Mutations in a nanobody designed against ClpS

A tryptophan on one strand of ClpS, the bacterial adapter protein of the ATP-dependent Clp protease, marks the site this nanobody addresses. It forms an aromatic patch with a nearby tyrosine, bordered by acidic side chains.

Target sequence: MDRKKTPYMAKPLADDETREKDRLAPLYWVVMHNDPVTTMDFVVNIIMKVFSIDYNDAVDIMYNIHNDGLEYITLMPLERAEMKVEQVHLAARRLNYPLTCTIEPEQA

Starting nanobody: EVQVVESGGGLVQPGGSLRLSCAASGFSFADNRYAVGWYRQAPGNQHERVAIIDRFGKTHYPDSVKGRFTISRDNAKNTGYLQMNSLKSEDTAVYYCATIELSARTGRTFYWGQGTQVTVSS

Computed backbone of the complex, before any changes:
């Protein structure tokens, strides 16, 4: 059941999900995608600043994005993931970069 | 073939401690593409994540276990661990380890162990 494709560049529709269980506080992966325009330096810097990941790990993530087309960055609650993705998109779009993150549930 | 085997479960009194192990084979944690998670299920309940550690060592715990449980991983031994302190009767469950492959080709693939019983009883 593969609903991952809803790009979380768009807001989630809260009306459909009325069952927010305390014991099942869900977590989500933020996924960063490759593109042919965004520079390697920007990717490293945005990973460090937005996700608080140190330089060596951010470089490894950037390299994996380049080589594999995407990489899973880190796991967080949905509201935080939406905020972090918005931060990435706003920073990228100010420089006219198409850098894109998506959000996927902890479990597929 | 990928295999995941849990060990370390048992019977313990309230306030006691246990350390669970999750031995993985058929792949290497050194590939740095894996997260390790511990999940539990009590009879009649849905499973619950009790800890997850990513490839960078960053961890997540629900409030029900935060401060009492600690997840870790030893990439050289291909093994994940869950240290459980200050155990309560409500921690009684079958505990499952999952190793989680994170890959552009496969997405998120869970490899589950068989489970190990933890019983906290006075």
């Amino acid at each position: 059941m593969d609903r991952k494709k809803t790009p979380y560049m768009a807001k989630p529709l809260a009306d459909d999900e009325t069952r927010e269980k305390d014991r099942l506080a869900p977590l989500y992966w933020v996924v960063m995608h490759n593109d042919p325009v965004t520079t390697m330096d920007f990717v490293v810097n945005i990973i460090m600043k937005v996700f608080s990941i140190d330089y060596n790990d951010a470089v490894d993530i950037m390299y994996n994005i380049h080589n594999d087309g995407l990489e899973y960055i880190t796991l967080m609650p949905l509201e935080r993931a939406e905020m972090k993705v918005e931060q990435v998109h706003l920073a990228a779009r100010r420089l006219n970069y198409p850098l894109t993150c998506t959000i996927e549930p902890e479990q597929a | 073939e990928v295999q995941v085997v849990e060990s370390g479960g048992g019977l313990v009194q309230p306030g006691g401690s246990l350390r669970l192990s999750c031995a993985a084979s058929g792949f290497s944690f050194a590939d740095n593409r894996y997260a390790v998670g511990w999940y539990r299920q009590a009879p009649g309940n849905q499973h619950e994540r009790v800890a997850i550690i990513d490839r960078f060592g960053k961890t997540h715990y629900p409030d029900s276990v935060k401060g009492r449980f600690t997840i870790s991983r030893d990439n050289a031994k291909n093994t994940g661990y869950l240290q459980m302190n200050s155990l309560k009767s409500e921690d009684t469950a079958v505990y499952y380890c999952a190793t989680i492959e994170l890959s552009a080709r496969t997405g998120r693939t869970f490899y589950w162990g068989q489970g190990t019983q933890v019983t906290v009883s006075s």

All structures and outcomes here are computed from predicted interfaces, and none is measured. Numbering is sequential along each chain and follows no antibody scheme. Each round mutates the best nanobody so far, called the parent.

Round 1. Arg108Asp reverses the charge of a CDR3 residue that lies against target Trp29, Tyr72 and Ala108, forms a salt bridge with Glu104 and hydrogen-bonds to the Pro105 backbone. With it in place, the nanobody is predicted to bind far worse. No reliable pose emerges, plausibly because the short aspartate loses the aromatic contacts and repels target Glu104.

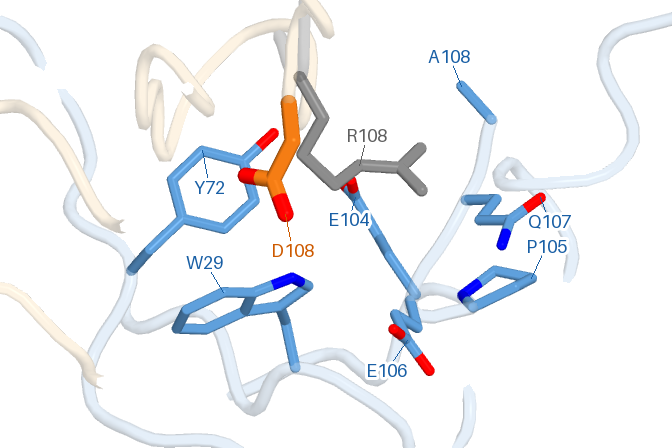
Arg108Asp laid onto the parent's pose, with the old side chain gray, the new one orange and target residues, including Trp29, Tyr72 and Glu104, blue. Throughout, dashed lines are the polar contacts of just the one model drawn; some don't hold up in repeat predictions, and the text doesn't count them.

Round 2. Phe56Trp enlarges a CDR2 ring resting on Asp57 and Ile61 of a target helix, while Arg108Val replaces the arginine that spans the aromatic patch. The modelled complex seems more tightly bound, and this design becomes the parent. The pose shifts, and Trp56 keeps the helix contacts while adding a hydrogen bond to the target Ile73 backbone. Val108 touches only target Tyr72. The salt bridge at 108 appears dispensable, although neither mutation can take the credit alone.

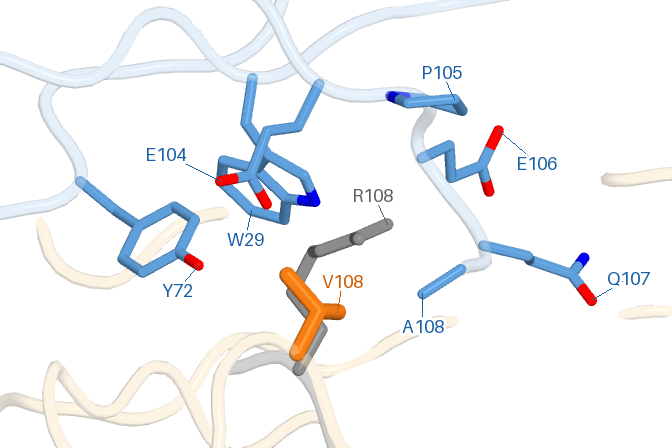
Arg108Val beside target Trp29, Tyr72 and Glu104.

Round 3. Val108Gly removes the side chain that meets target Tyr72. Carrying it, the predicted complex appears far less stable than the parent. The nanobody cannot be placed with confidence, perhaps because glycine both gives up nonpolar contact and loosens CDR3.

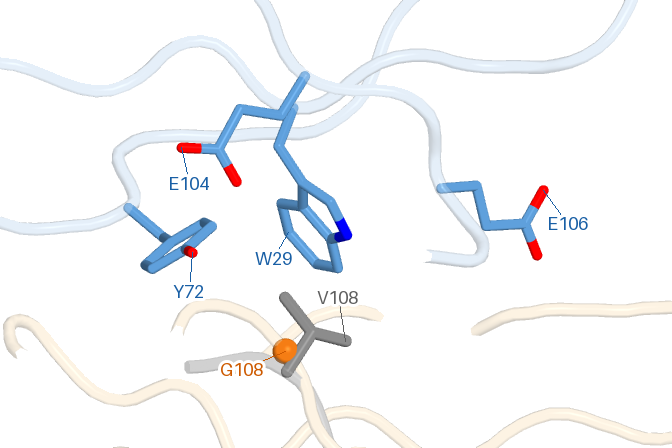
Val108Gly near target Trp29 and Tyr72.

Round 4. Lys58Arg changes a CDR2 lysine close to the like charge of target Arg80, and Ser103Arg changes a CDR3 serine that grazes target Tyr72. The computed result is tighter binding, and both mutations pass into the new parent. In a shifted pose, Arg58 hydrogen-bonds to the backbone of target Phe51 and Ser52, while Arg103 still only brushes Tyr72. Binder Arg55 stops packing against target Glu71 but keeps their salt bridge. The new backbone bonds, well suited to a guanidinium group, are the likeliest explanation, though the two mutations are not separated.

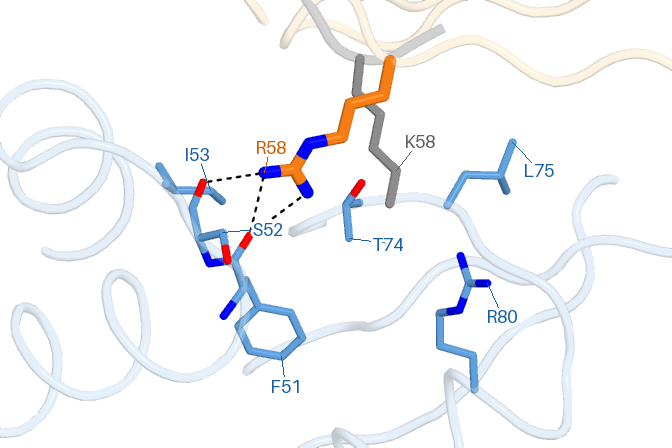
Lys58Arg with target Phe51, Ser52 and Arg80.

Round 5. Asn32Ser in CDR1 and Thr109Arg in CDR3 alter residues with no consistent target contact. With both in place, the nanobody is expected to bind about the same, and the parent stays. Neither new side chain engages ClpS steadily, which probably explains the indifference.

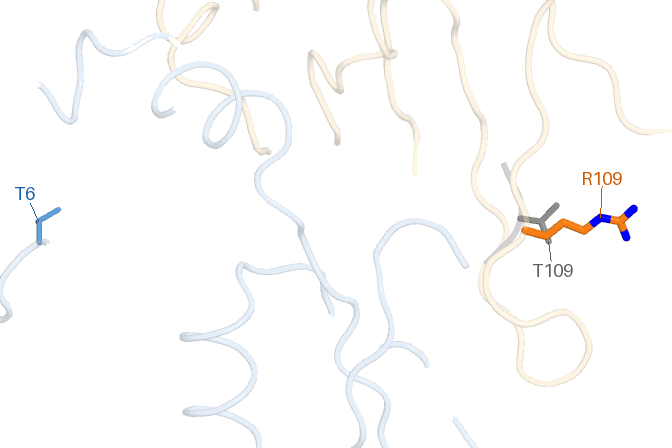
Thr109Arg with target Thr6.

Round 6. Val108Glu puts an acid where valine meets target Tyr72, and Phe110Val removes a CDR3 ring lying on target Glu106 and Gln107. The modelled complex seems much more loosely bound and has no dependable pose. Glutamate may be repelled by the acidic border, as suggested for aspartate at 108, but the lost ring could also contribute.

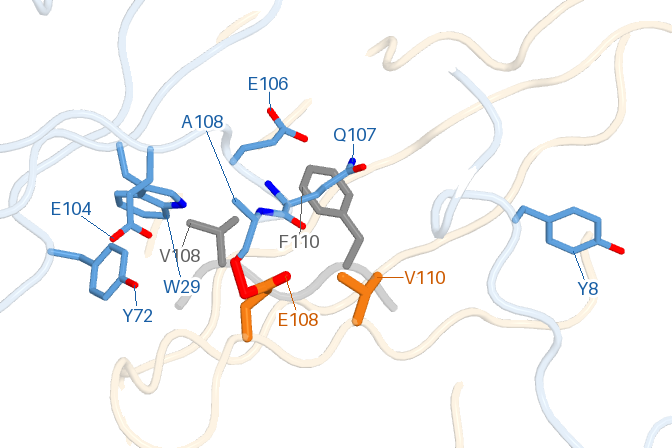
Val108Glu and Phe110Val among target Tyr72, Glu104, Glu106 and Gln107.

Round 7. Ala35Tyr enlarges a small CDR1 residue touching target Trp29, and Phe110Glu replaces the ring on target Glu106 and Gln107. Carrying the pair, the predicted complex appears much less stable than the parent. No convincing pose is found. Tyrosine could crowd Trp29 and glutamate could repel Glu106, and either might be enough.

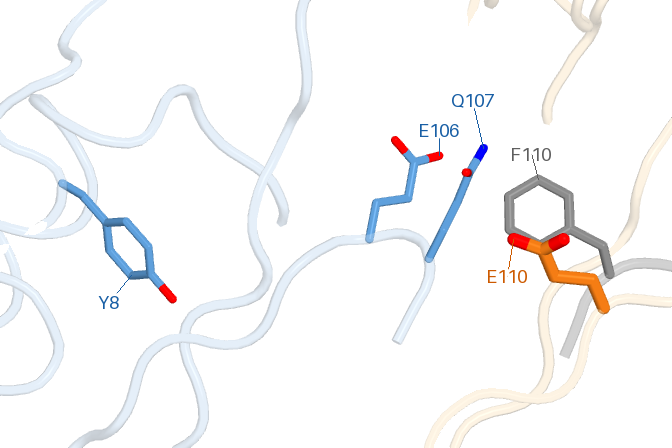
Phe110Glu beside target Tyr8, Glu106 and Gln107.

Round 8. Thr106Gln lengthens a CDR3 side chain that has no lasting contact with ClpS. Computed binding is weaker. Glutamine makes no steady contact either, so the contacts do not explain the loss.

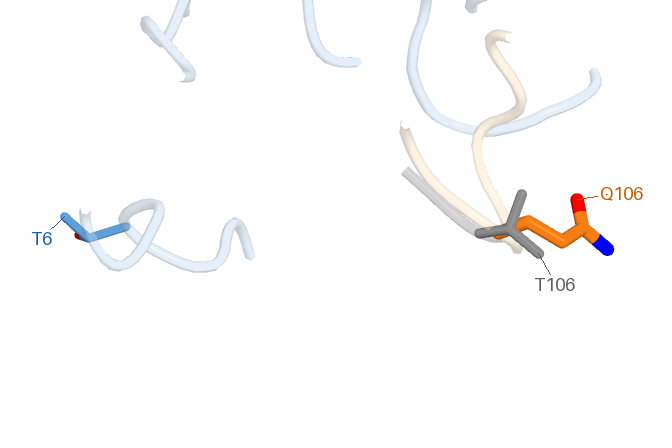
Thr106Gln with target Thr6.

Round 9. Arg55Pro removes a CDR2 arginine that pairs with target Glu71 and hydrogen-bonds to the Tyr72 backbone, while Val108Arg restores the original residue where valine meets Tyr72. With these in place, the nanobody is predicted to bind far worse. Pro55 touches target Trp29, and Arg108 recovers its aromatic contacts and Glu104 salt bridge, with bonds to the backbone of target Pro105 and Glu106. The pose shifts, bringing binder His47 onto target Met9 and binder Phe110 off Glu106. The many contacts of Arg108 apparently cannot make up for a lost salt bridge, or a loop constrained by proline, at 55.

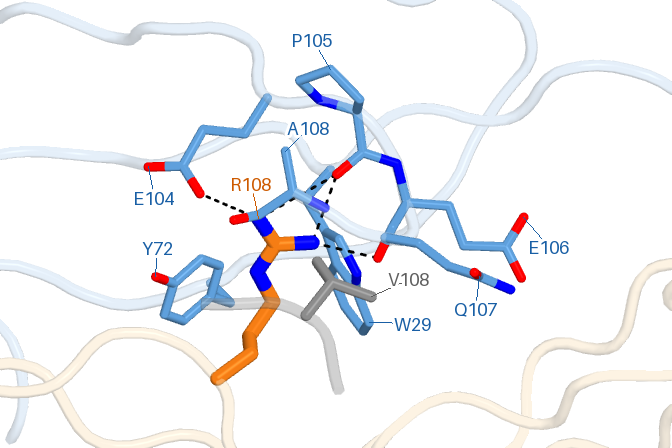
Val108Arg with target Trp29, Tyr72, Glu104 and Pro105.

Round 10. Trp56Phe shrinks the ring that now touches target Ile53, Asp57 and Ile61 and bonds to the Ile73 backbone. Leu102Ala shortens a CDR3 residue on target Trp29 and Tyr72. The modelled complex seems about as tightly bound, and the parent is kept. Phe56 trades the hydrogen bond for contact with target Thr74, and Ala102 still reaches both aromatics. As the pose moves, binder Val108 replaces Ala35 against target Trp29, and binder His60 stops packing against target Leu75. The mutations may each be neutral, or they may cancel.

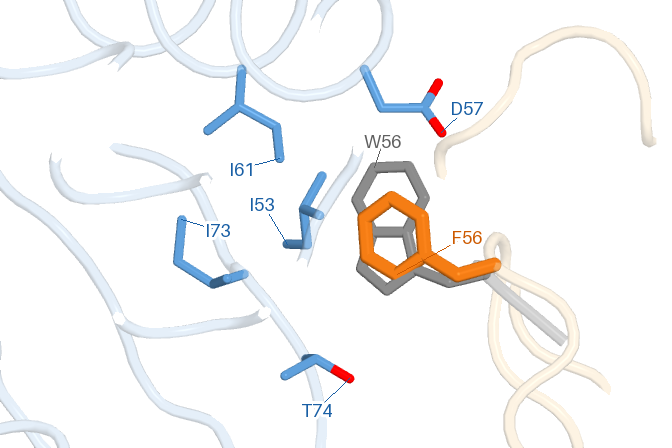
Trp56Phe with target Ile53, Asp57, Ile61 and Thr74.

Round 11. Arg55Val removes, with no other mutation, the arginine that holds target Glu71 and the Tyr72 backbone. Carrying it, the predicted complex appears far less stable than the parent. Val55 finds no steady partner, and the shifted pose brings binder His47 and Trp112 against target Met9. Valine has neither the reach nor the charge to pair with Glu71, and the framework contacts seem a poor substitute.

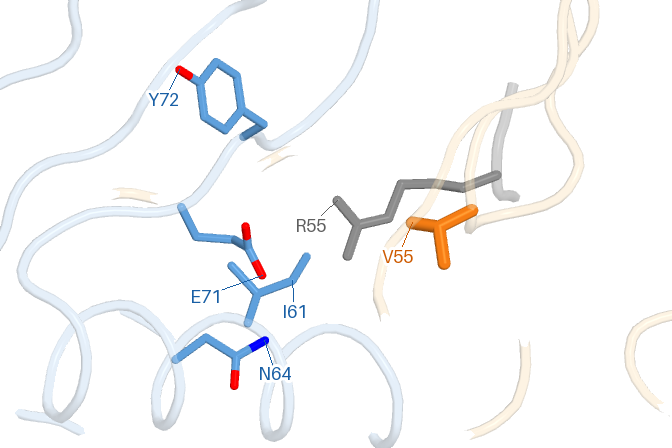
Arg55Val near target Asn64, Glu71 and Tyr72.

Round 12. Leu102Ile moves the branch point of the side chain resting on target Trp29 and Tyr72. Computed binding is much weaker. Ile102 still touches both rings, but the pose shifts and binder Val108 comes onto Trp29. Binder Ala35, Trp56 and Phe110 lose contact with target Trp29, Ile53 and Glu106, respectively. Since alanine is accommodated in round 10, the likely trouble is branching next to the backbone, which may change how the loop seats.

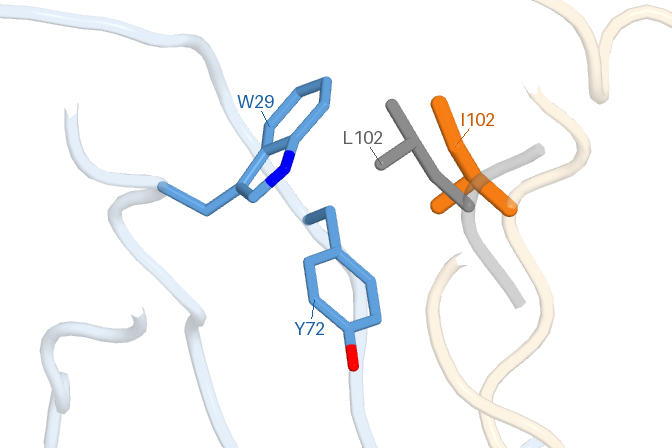
Leu102Ile against target Trp29 and Tyr72.

Round 13. Leu102Asp places a charge at the same aromatic contact, and Arg103Lys replaces a residue that only skims target Tyr72. With both in place, the nanobody is expected to bind far worse. Its pose is uncertain. The cost of burying a carboxylate against aromatic rings is a likelier cause than the conservative change at 103, though neither is tested alone.

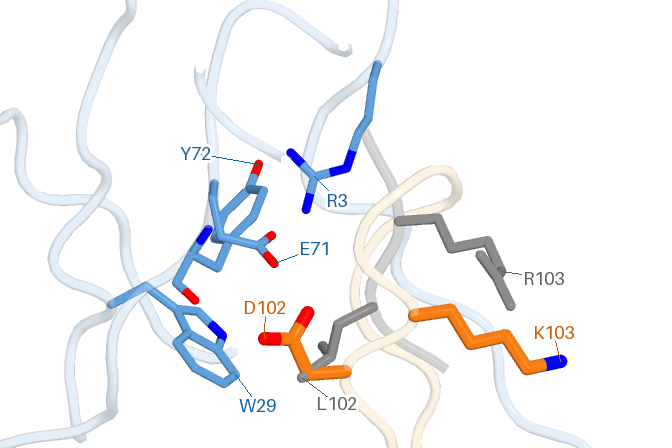
Leu102Asp and Arg103Lys near target Trp29, Glu71 and Tyr72.

Round 14. Arg55Pro and Arg58Ser remove two CDR2 arginines, the first engaging target Glu71 and Tyr72, the second the backbone of target Phe51 and Ser52. The modelled complex seems far more loosely bound. No trustworthy pose remains, consistent with the loop losing two polar anchors at once.

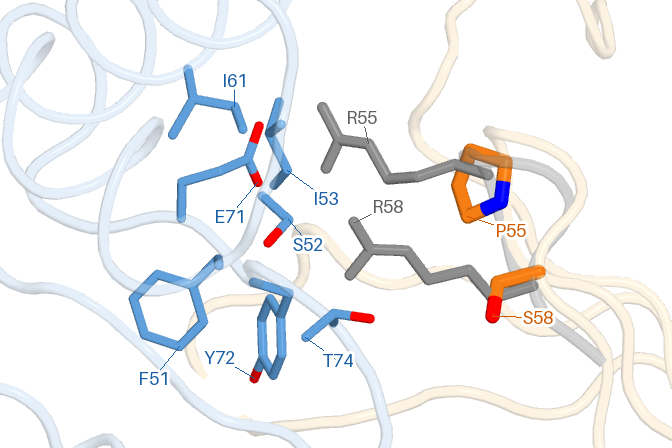
Arg58Ser and Arg55Pro laid onto the parent's pose, with target Phe51, Ser52, Glu71 and Tyr72.

Round 15. Trp56Asp replaces the ring on target Ile53, Asp57 and Ile61, and Ala104Arg enlarges a CDR3 residue tucked against target Asp68 and Leu70. Carrying both, the predicted complex appears much less stable than the parent. The nanobody has no reliable placement. Aspartate would sacrifice hydrophobic contact and face target Asp57, while arginine may be too bulky despite the acid nearby.

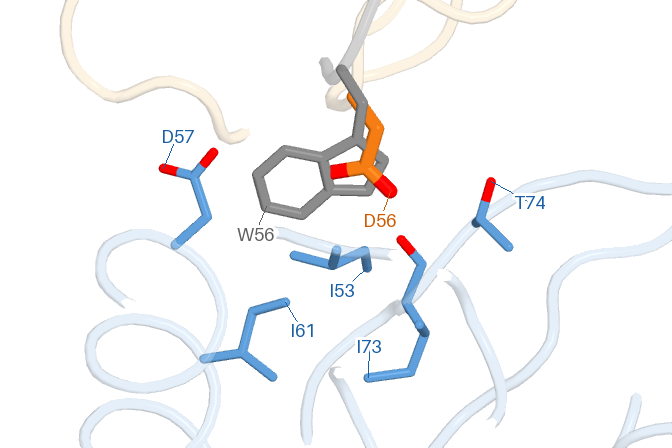
Trp56Asp laid onto the parent's pose, with target Ile53, Asp57 and Ile61.

Round 16. Trp56Phe, now alone, replaces the indole that lies on target Ile53, Asp57 and Ile61 and bonds to the Ile73 backbone. Computed binding is tighter, and this design succeeds that of round 4 as the parent. Phe56 keeps the packing without the hydrogen bond. In the adjusted pose, binder Arg33 settles on target Asn64, and binder Arg55 loses its bond to the Tyr72 backbone. The smaller ring may simply seat better in this background. By comparison, Leu102Ala appears to cancel this gain in round 10.

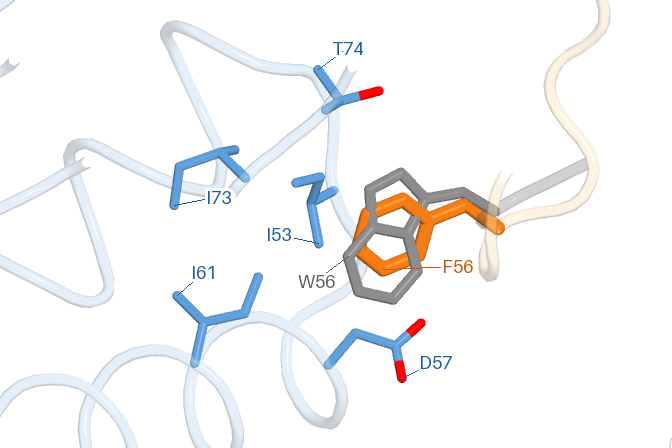
Trp56Phe with target Ile53, Asp57, Ile61 and Ile73.

Round 17. Arg58Leu puts a nonpolar residue in place of the arginine bonded to the backbone of target Phe51 and Ser52. With it, the nanobody is predicted to bind far worse. Leu58 scarcely reaches target Thr74. Binder Arg55 regains its bond to target Tyr72, while binder Arg33 leaves target Asn64. The loss probably reflects a side chain that cannot donate hydrogen bonds.

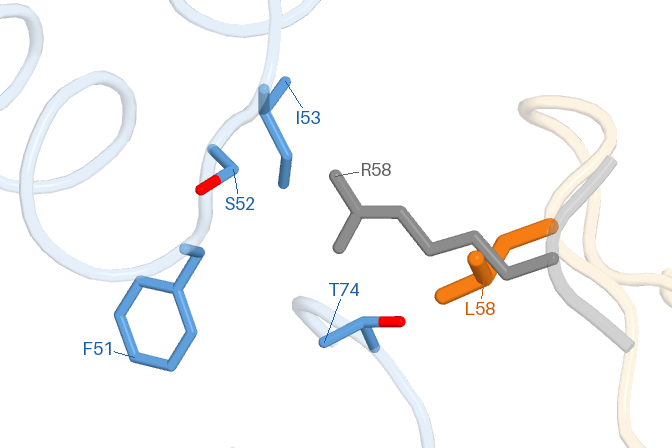
Arg58Leu near target Phe51, Ser52 and Thr74.

Round 18. Arg33His shortens a CDR1 residue that rests on target Asn64 and forms salt bridges with Asp68 and Glu71. The modelled complex seems much more loosely bound, and the parent stands. His33 makes only glancing contact with Asn64 and Glu71. Histidine, shorter and mostly uncharged, presumably cannot span this acidic pair.

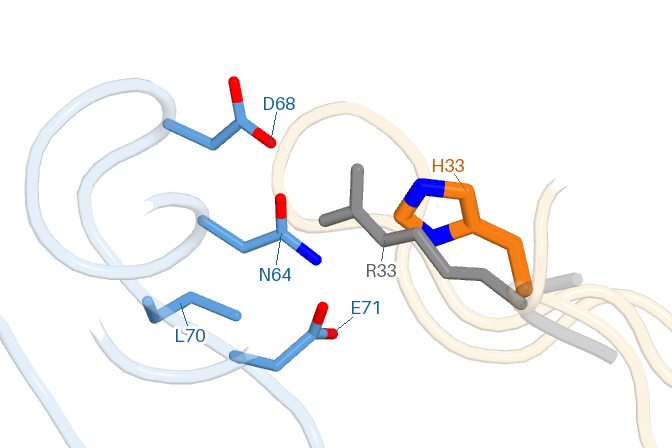
Arg33His with target Asn64, Asp68 and Glu71.

The best design is that of round 16. It carries Lys58Arg, Ser103Arg and Arg108Val, with position 56 back at its original phenylalanine. It is predicted to bind far better than the starting nanobody, and its interface is modelled with confidence.

Final nanobody: EVQVVESGGGLVQPGGSLRLSCAASGFSFADNRYAVGWYRQAPGNQHERVAIIDRFGRTHYPDSVKGRFTISRDNAKNTGYLQMNSLKSEDTAVYYCATIELRARTGVTFYWGQGTQVTVSS

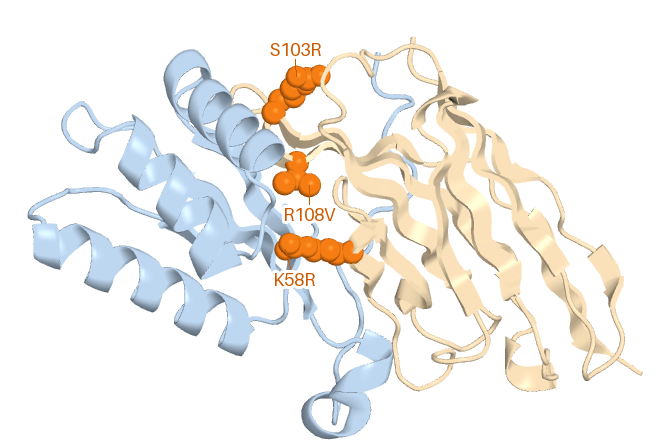
The whole final complex, with ClpS pale blue, the nanobody pale orange and the side chains that differ from the start as orange spheres.

The predictions favor a binder that covers target Trp29 and Tyr72 with compact nonpolar side chains and anchors the surroundings with arginines. Binder Arg33 and Arg55 pair with the acidic patch of target Asp68 and Glu71, and Arg58 reaches the backbone of target Phe51 and Ser52. Each single replacement tried at these arginines sharply weakens predicted binding. On the aromatic patch, leucine is favored at binder position 102 and valine serves well at 108. At 56, phenylalanine is preferred to tryptophan in the final background, even though it gives up a hydrogen bond. Binder Ala35, Ala104 and Phe110 are reasonable to keep, though they are changed only in paired mutations.

The predictions disfavor glycine at 108, isoleucine at 102 and designs with proline at 55. They also argue against adding acids opposite this already acidic surface: every design with aspartate or glutamate at binder position 56, 102, 108 or 110 lacks a reliable pose, although only at 108 is that change made alone.